# Designing a Minibinder for a BON Domain-Containing Protein

How does a helical binder grip a surface that is partly greasy and partly polar? The target, a BON domain-containing protein, presents a helix bearing nonpolar and charged side chains beside a strand with exposed backbone. A partner must cover the hydrophobic patches while replacing the hydrogen bonds that buried polar groups lose to water.

Target sequence: MRYEIRVDGHLSETQSKAFPELDHVAISGQTVLFGRVVDEAHLYGLLARCRSLGLRVVEMRQVPE

Starting binder, 86 residues: SSRSERFFAMALKKMMGLSEEDLKELSKLVEEGNYEEFKELAIEIFNPTEEDRELIKGPLTPEMKEDIEQLAKIAYMLIEDRIRNQ

In silico complex, binder last:
Amino acid sequence: MRYEIRVDGHLSETQSKAFPELDHVAISGQTVLFGRVVDEAHLYGLLARCRSLGLRVVEMRQVPE
Amino acid sequence: SSRSERFFAMALKKMMGLSEEDLKELSKLVEEGNYEEFKELAIEIFNPTEEDRELIKGPLTPEMKEDIEQLAKIAYMLIEDRIRNQ
Repeated sequence: MRYEIRVDGHLSETQSKAFPELDHVAISGQTVLFGRVVDEAHLYGLLARCRSLGLRVVEMRQVPE
Repeated sequence: SSRSERFFAMALKKMMGLSEEDLKELSKLVEEGNYEEFKELAIEIFNPTEEDRELIKGPLTPEMKEDIEQLAKIAYMLIEDRIRNQ
């Protein structure tokens, strides 16, 4: 499954390293994390990781492979 | 804060452990496009119980309320995606 997770703001270099399994791109003062998610538990772990880093998730969607 | 992070983790755990009955009811509201009723129900379900509140003592802060509402929005999107991708 592939996902896009949009968060407010820019990722610091340290924050970007917390998502080694995902790519990211900065767009209009936000950052989109994207890539392959293996299951729902992985997705929930990503959400918990975002919250732990103070990242506010504003949008999340599954995308076609 | 550590307290807010623990609250989010507890609420997320409740979202992960949705009963079949709760998931069916939430899915019906997504199919109806009724986000406001979905949000009210999801917030009630995801809010920590009395047992969980022993770990997060104190009144609900605005940050914690925003966290639960954010989880409700995320849950709506995930259920909507599941329905669309069947």

The binder meets this site with its first and fifth helices. All structures and binding effects here are computed predictions, and none is measured.

## Candidate 1

Problem: Binder Met77 rests against target Glu59 and Met60, while binder Glu51 has no steady target contact. What follows from changing glutamate 51 to alanine and methionine 77 to phenylalanine?

Solution: Predicted binding is about the same, so the starting design remains the running best. Phe77 touches only target Glu59, while binder Ile74 picks up target Met60, suggesting that packing is merely redistributed.

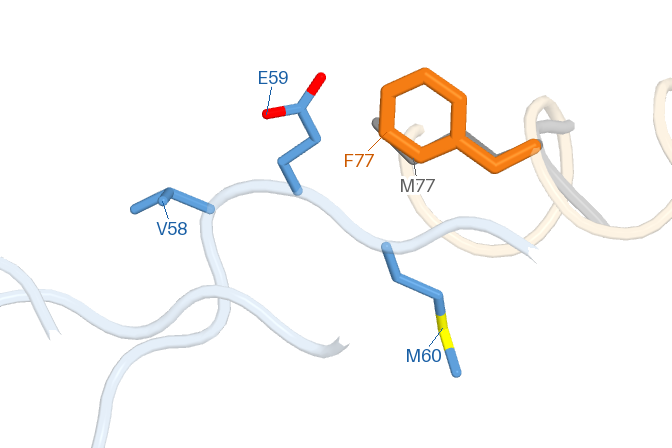
Methionine 77 to phenylalanine, with the old side chain gray, the new one orange, and target Val58, Glu59 and Met60 blue. Dashes in these pictures mark polar contacts in a single prediction; the text goes by what most predictions agree on, which may be fewer bonds.

## Candidate 2

Problem: In the binder's first helix, Met16 leans on target Tyr44. How does changing methionine 16 to leucine fare?

Solution: It is predicted to diminish binding and is dropped. Leu16 still reaches the tyrosine. Elsewhere, binder Glu5 gains a hydrogen bond to target Ser52, and binder Met77 loses target Met60. Branched leucine may fit less easily than flexible methionine.

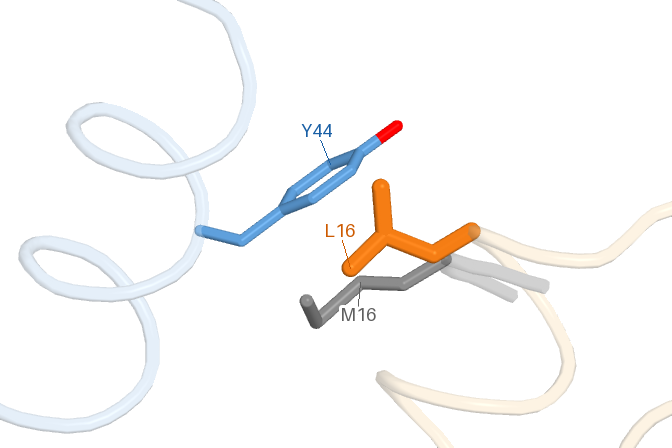
Methionine 16 to leucine, beside target Tyr44.

## Candidate 3

Problem: Binder Lys73 hydrogen-bonds to the backbone of target Val58; binder Met10 and Ile45 lack steady target contacts. What if we change methionine 10 to lysine, isoleucine 45 to leucine and lysine 73 to arginine?

Solution: Together they are predicted to boost binding, giving a new running best. Arg73 lies against target Val58. Binder Leu12, Lys13 and Met16 gain target Leu47, Tyr44 and Glu40 respectively, while binder Met15, Ile74 and Leu78 shed contacts. The first helix may sit better, though no single change can take the credit.

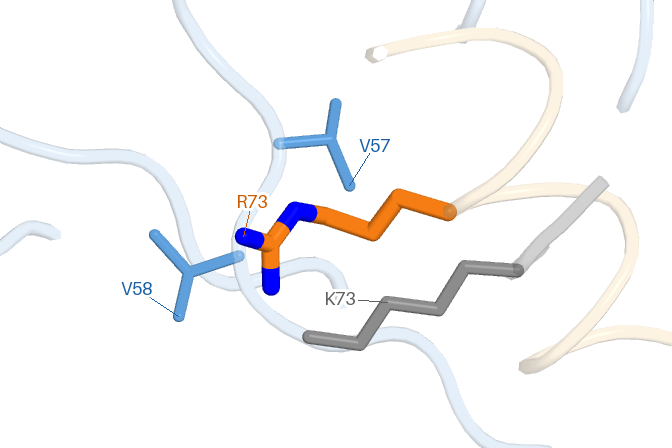
Lysine 73 to arginine, near target Val57 and Val58.

## Candidate 4

Problem: Binder Phe8 rests on target Arg51, binder Met16 covers target Glu40, Leu43 and Tyr44, and binder Asn85 hydrogen-bonds to target Gln62. What about phenylalanine 8 to aspartate, methionine 16 to asparagine and asparagine 85 to glutamine?

Solution: This set is predicted to diminish binding sharply and is discarded. No reliable bound arrangement emerges, plausibly because short polar groups at 8 and 16 cannot replace hydrophobic packing.

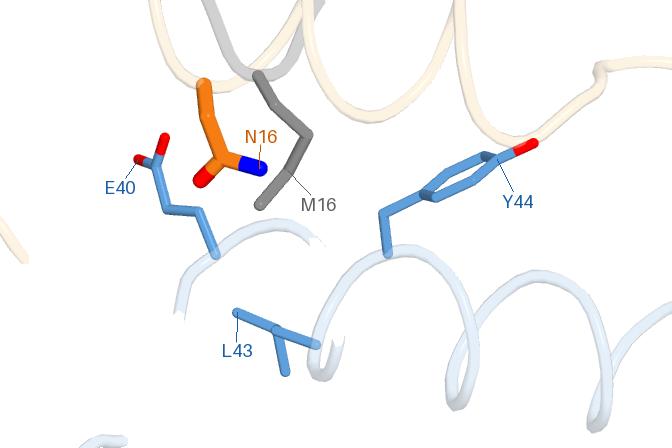
Methionine 16 to asparagine, overlaid on the earlier design's pose, with target Glu40, Leu43 and Tyr44.

## Candidate 5

Problem: Glu63, in the binder's fifth helix, forms a salt bridge with target Arg51. What does changing glutamate 63 to tryptophan do?

Solution: Predicted binding diminishes greatly, and the running best stands. The candidate cannot be placed with confidence. Tryptophan can stack against arginine, but this position appears to need the negative charge, or to lack room for the ring.

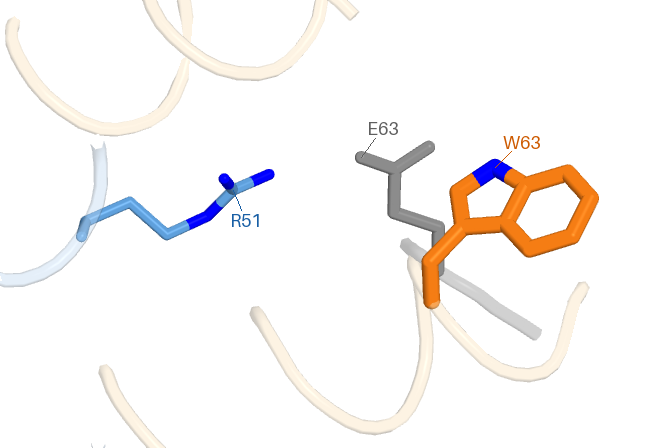
Glutamate 63 to tryptophan, beside target Arg51.

## Candidate 6

Problem: Binder Phe8 touches target Arg51, binder Arg73 meets target Val58, and binder Met77 spans target Glu59 and Met60. What comes of phenylalanine 8 to tyrosine, arginine 73 to glycine and methionine 77 to arginine?

Solution: The trio is predicted to diminish binding severely and is set aside. Its pose is uncertain. Glycine may loosen the fifth helix, and arginine at 77 may bring charge where nonpolar packing fits better.

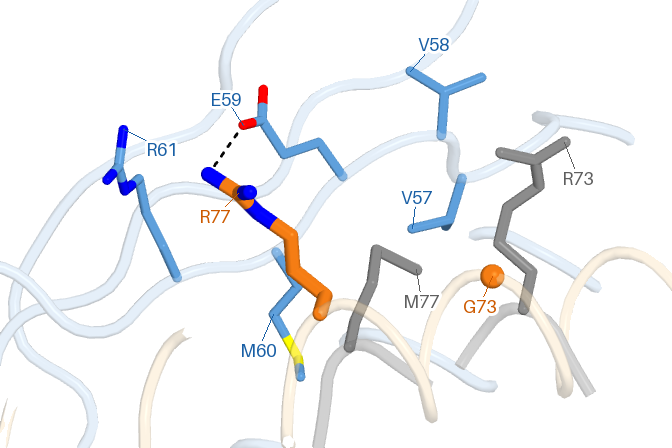
Methionine 77 to arginine and arginine 73 to glycine, along target Val57 through Arg61.

## Candidate 7

Problem: Late in the fifth helix, binder Asp81 hydrogen-bonds to target Tyr3 and the backbone of target Gln62. How does aspartate 81 to glutamine compare?

Solution: This change is predicted to boost binding greatly and joins the running best. Gln81 settles against target Gln62, and binder Glu5 against target Arg51. New hydrogen bonds link the binder's Ala9 backbone to target Tyr44, and binder Arg73 to the target's Val58 backbone. A longer, neutral side chain probably costs less to bury and may let both helices seat better.

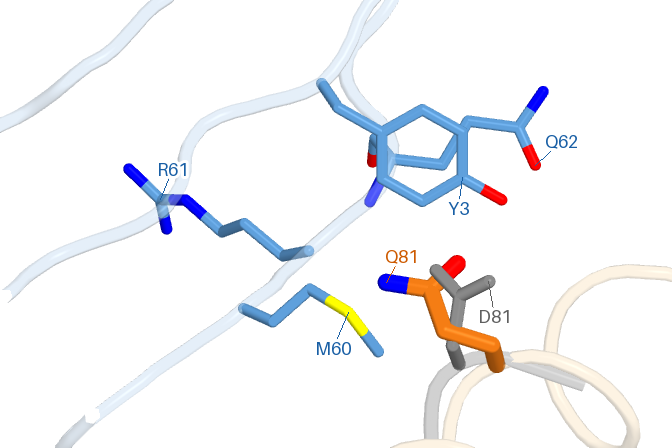
Aspartate 81 to glutamine, among target Tyr3, Met60, Arg61 and Gln62.

## Candidate 8

Problem: Binder Met77 still lies on target Glu59 and Met60; binder Ile79 has no steady target partner. What happens with methionine 77 to phenylalanine and isoleucine 79 to valine?

Solution: A boost in binding is predicted, and both changes carry forward. Phe77 contacts target Tyr3, Met60 and Arg61, while Val79 stays off the interface. Binder Ile74 gains target Leu47, and binder Leu78 loses target Met60. Phenylalanine also appears in the neutral candidate 1, so its value may depend on its surroundings, or valine may contribute.

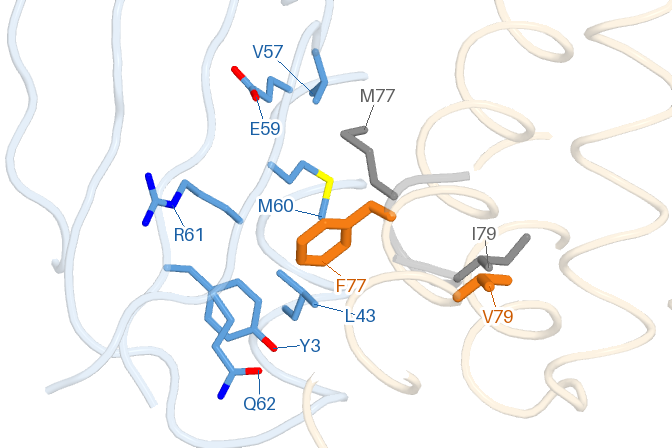
Methionine 77 to phenylalanine and isoleucine 79 to valine, with target residues including Tyr3, Met60 and Arg61.

## Candidate 9

Problem: Binder Met16 covers target Glu40, Leu43 and Tyr44. Binder Arg73 holds target Val58 near the like-charged target Arg56, and binder Gln81 now hydrogen-bonds to target Tyr3. What about methionine 16 to glycine, arginine 73 to lysine and glutamine 81 to asparagine?

Solution: These changes are predicted to diminish binding, and none is kept. Lys73 retains target Val58 and Asn81 bonds to target Gln62, but Gly16 only grazes target Tyr44, which also loses binder Ala9 and Lys13. Uncovering that tyrosine is a likely cost.

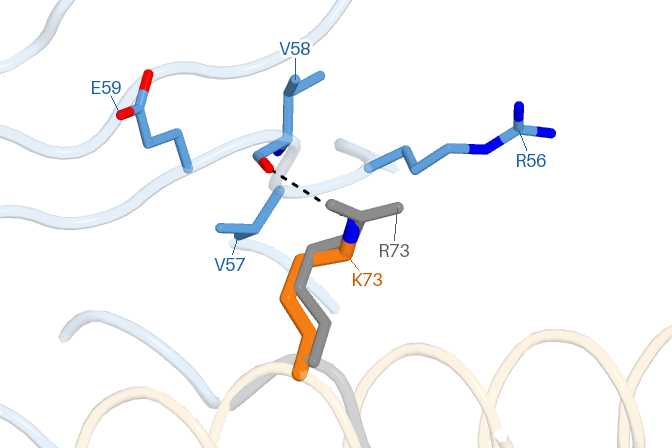
Arginine 73 to lysine, along target Arg56 through Glu59.

## Candidate 10

Problem: Binder Glu66 forms a salt bridge with target Arg56. Does changing glutamate 66 to aspartate matter?

Solution: It is predicted to diminish binding, so glutamate stays. The bridge survives, but binder Glu5 loses its hydrogen bond to target Ser52. Perhaps the shorter acid keeps its partner only by shifting the binder.

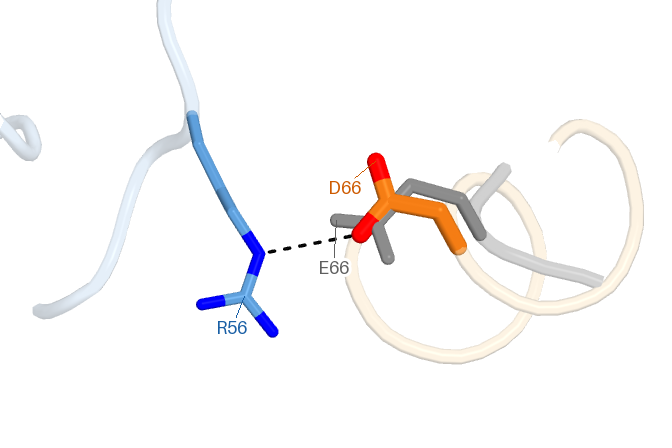
Glutamate 66 to aspartate, beside target Arg56.

## Candidate 11

Problem: Gly17, in the binder's first helix, makes no lasting target contact. What does glycine 17 to lysine bring?

Solution: Predicted binding hardly moves, and the running best is unchanged. Lys17 finds no partner either, which probably explains the indifference. Binder Phe77 gains target Val58, while binder Ala9 loses its bond to target Tyr44.

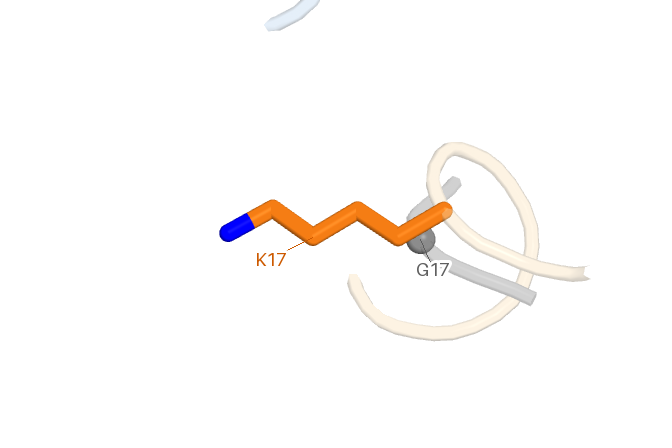
Glycine 17 to lysine, with no target residue near enough to draw.

## Candidate 12

Problem: Binder Glu5 touches target Arg51 and hydrogen-bonds to target Ser52; binder Phe77 nestles against target Tyr3, Met60 and Arg61. How do glutamate 5 to tyrosine and phenylalanine 77 to isoleucine fare?

Solution: The pair is predicted to diminish binding steeply and is dropped. Without a dependable pose, we can only suspect the loss of an acid near target Arg51, of the broad ring at 77, or both.

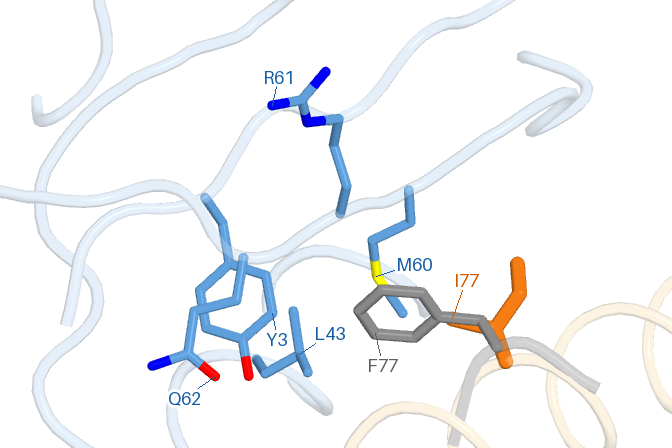
Phenylalanine 77 to isoleucine, with target residues including Tyr3, Met60 and Arg61.

## Candidate 13

Problem: Binder Glu5 meets target Arg51 and Ser52, binder Gln70 hydrogen-bonds to the target's Val57 backbone, and binder Ile74 touches target Leu47. What follows from glutamate 5 to tyrosine, glutamine 70 to valine and isoleucine 74 to leucine?

Solution: Greatly diminished binding is predicted, so the running best holds. No trustworthy complex emerges. Valine's side chain cannot make glutamine's hydrogen bond, though the tyrosine shared with candidate 12 may also be responsible.

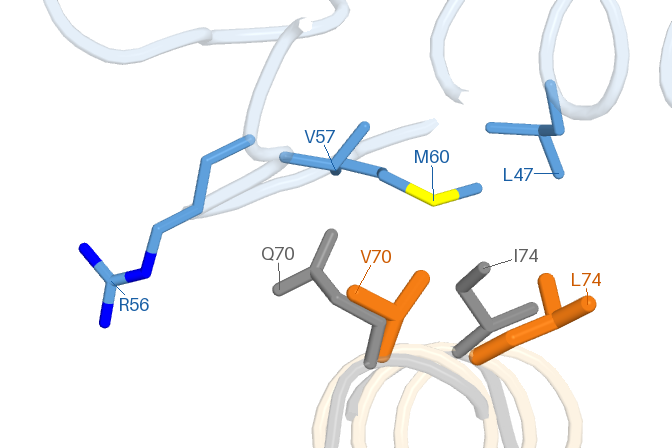
Glutamine 70 to valine and isoleucine 74 to leucine, overlaid on the earlier design's pose, with target Leu47, Arg56, Val57 and Met60.

## Candidate 14

Problem: Binder Lys13 lies against target Tyr44, while Glu21, in the binder's second helix, has no steady target contact. What about lysine 13 to arginine and glutamate 21 to lysine?

Solution: They are predicted to diminish binding and are left behind. Arg13 leaves the tyrosine. Binder Glu5 gains a salt bridge with target Arg51, but hydrogen bonds to target Ser52, Tyr44 and Tyr3 disappear. Positive charge alone seems insufficient to preserve the contact at 13.

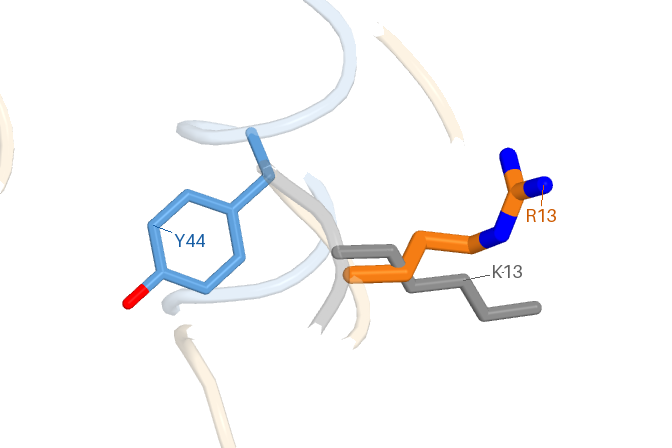
Lysine 13 to arginine, beside target Tyr44.

## Candidate 15

Problem: With binder Lys13 again resting on target Tyr44, what does lysine 13 to valine do alone?

Solution: Valine is predicted to diminish binding sharply, so lysine stays. Val13 makes no steady contact, binder Ala9 loses its bond to target Tyr44, and binder Met16 loses target Glu40 and Leu43. Short, branched valine probably cannot reach the ring and may unsettle the helix.

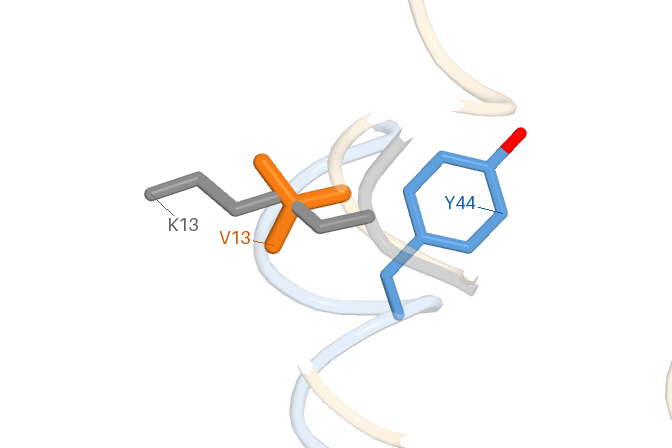
Lysine 13 to valine, beside target Tyr44.

## Candidate 16

Problem: Binder Asp67 forms a salt bridge with target Arg51, binder Phe77 contacts target Tyr3, Met60 and Arg61, and binder Asn85 bonds to target Gln62. What comes of aspartate 67 to tryptophan, phenylalanine 77 to serine and asparagine 85 to leucine?

Solution: Predicted binding diminishes severely, and nothing carries forward. The binder's placement is unresolved. Removing a charge pair, aromatic packing and a hydrogen bond together likely costs too much, but their shares cannot be separated.

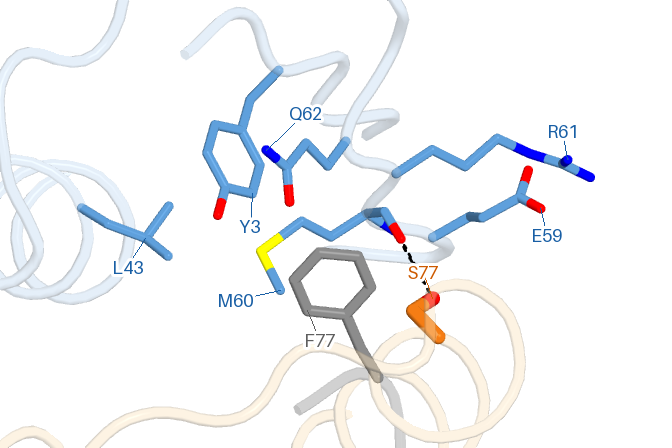
Phenylalanine 77 to serine, with target residues including Tyr3, Met60 and Arg61.

## Candidate 17

Problem: Binder Phe8 leans on target Arg51, while binder Lys13 and Met16 both touch target Tyr44. What if we change phenylalanine 8 to tryptophan, lysine 13 to histidine and methionine 16 to serine?

Solution: The combination is predicted to diminish binding greatly and is not adopted. No clear pose is available to explain why, though crowding at 8 or thinner packing around the tyrosine could contribute.

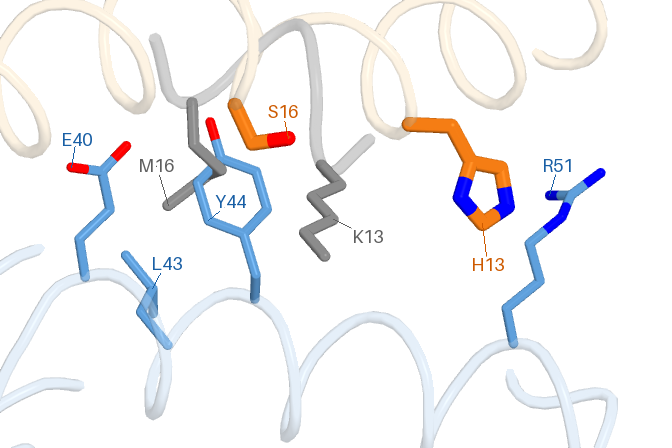
Methionine 16 to serine and lysine 13 to histidine, with target Glu40, Leu43, Tyr44 and Arg51.

## What the target wants from a binder

The overall best is candidate 8, predicted to bind far better than the start, with a confidently modelled interface. It carries Lys10, Leu45, Arg73, Phe77, Val79 and Gln81.

Final binder: SSRSERFFAKALKKMMGLSEEDLKELSKLVEEGNYEEFKELAIELFNPTEEDRELIKGPLTPEMKEDIEQLARIAYFLVEQRIRNQ

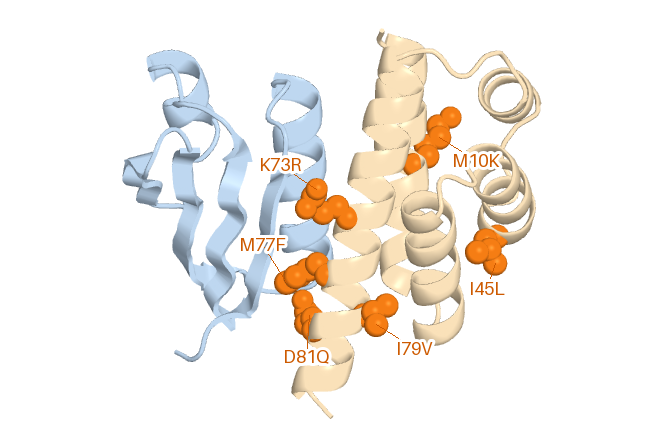
The final complex, with the target pale blue, the binder pale orange, and side chains that differ from the start as orange spheres.

On the binder's first helix, the predictions favor long, flexible Lys13 and Met16 around target Tyr44, alongside nonpolar Leu12 and Phe8. On the fifth, they favor acids facing arginines: binder Glu63 and Asp67 for target Arg51, and the full reach of binder Glu66 for target Arg56. Along the target's strand, they favor binder Gln70 and Arg73 for hydrogen bonds to its backbone, with aromatic Phe77 in this setting and, most clearly, neutral glutamine over aspartate at 81.

The predictions argue against valine at 13, leucine at 16, tryptophan at 63 and aspartate at 66, each tested alone. They also disfavor tyrosine at 5, small residues at 16, and arginine, isoleucine or serine at 77, although that evidence comes only from combined changes.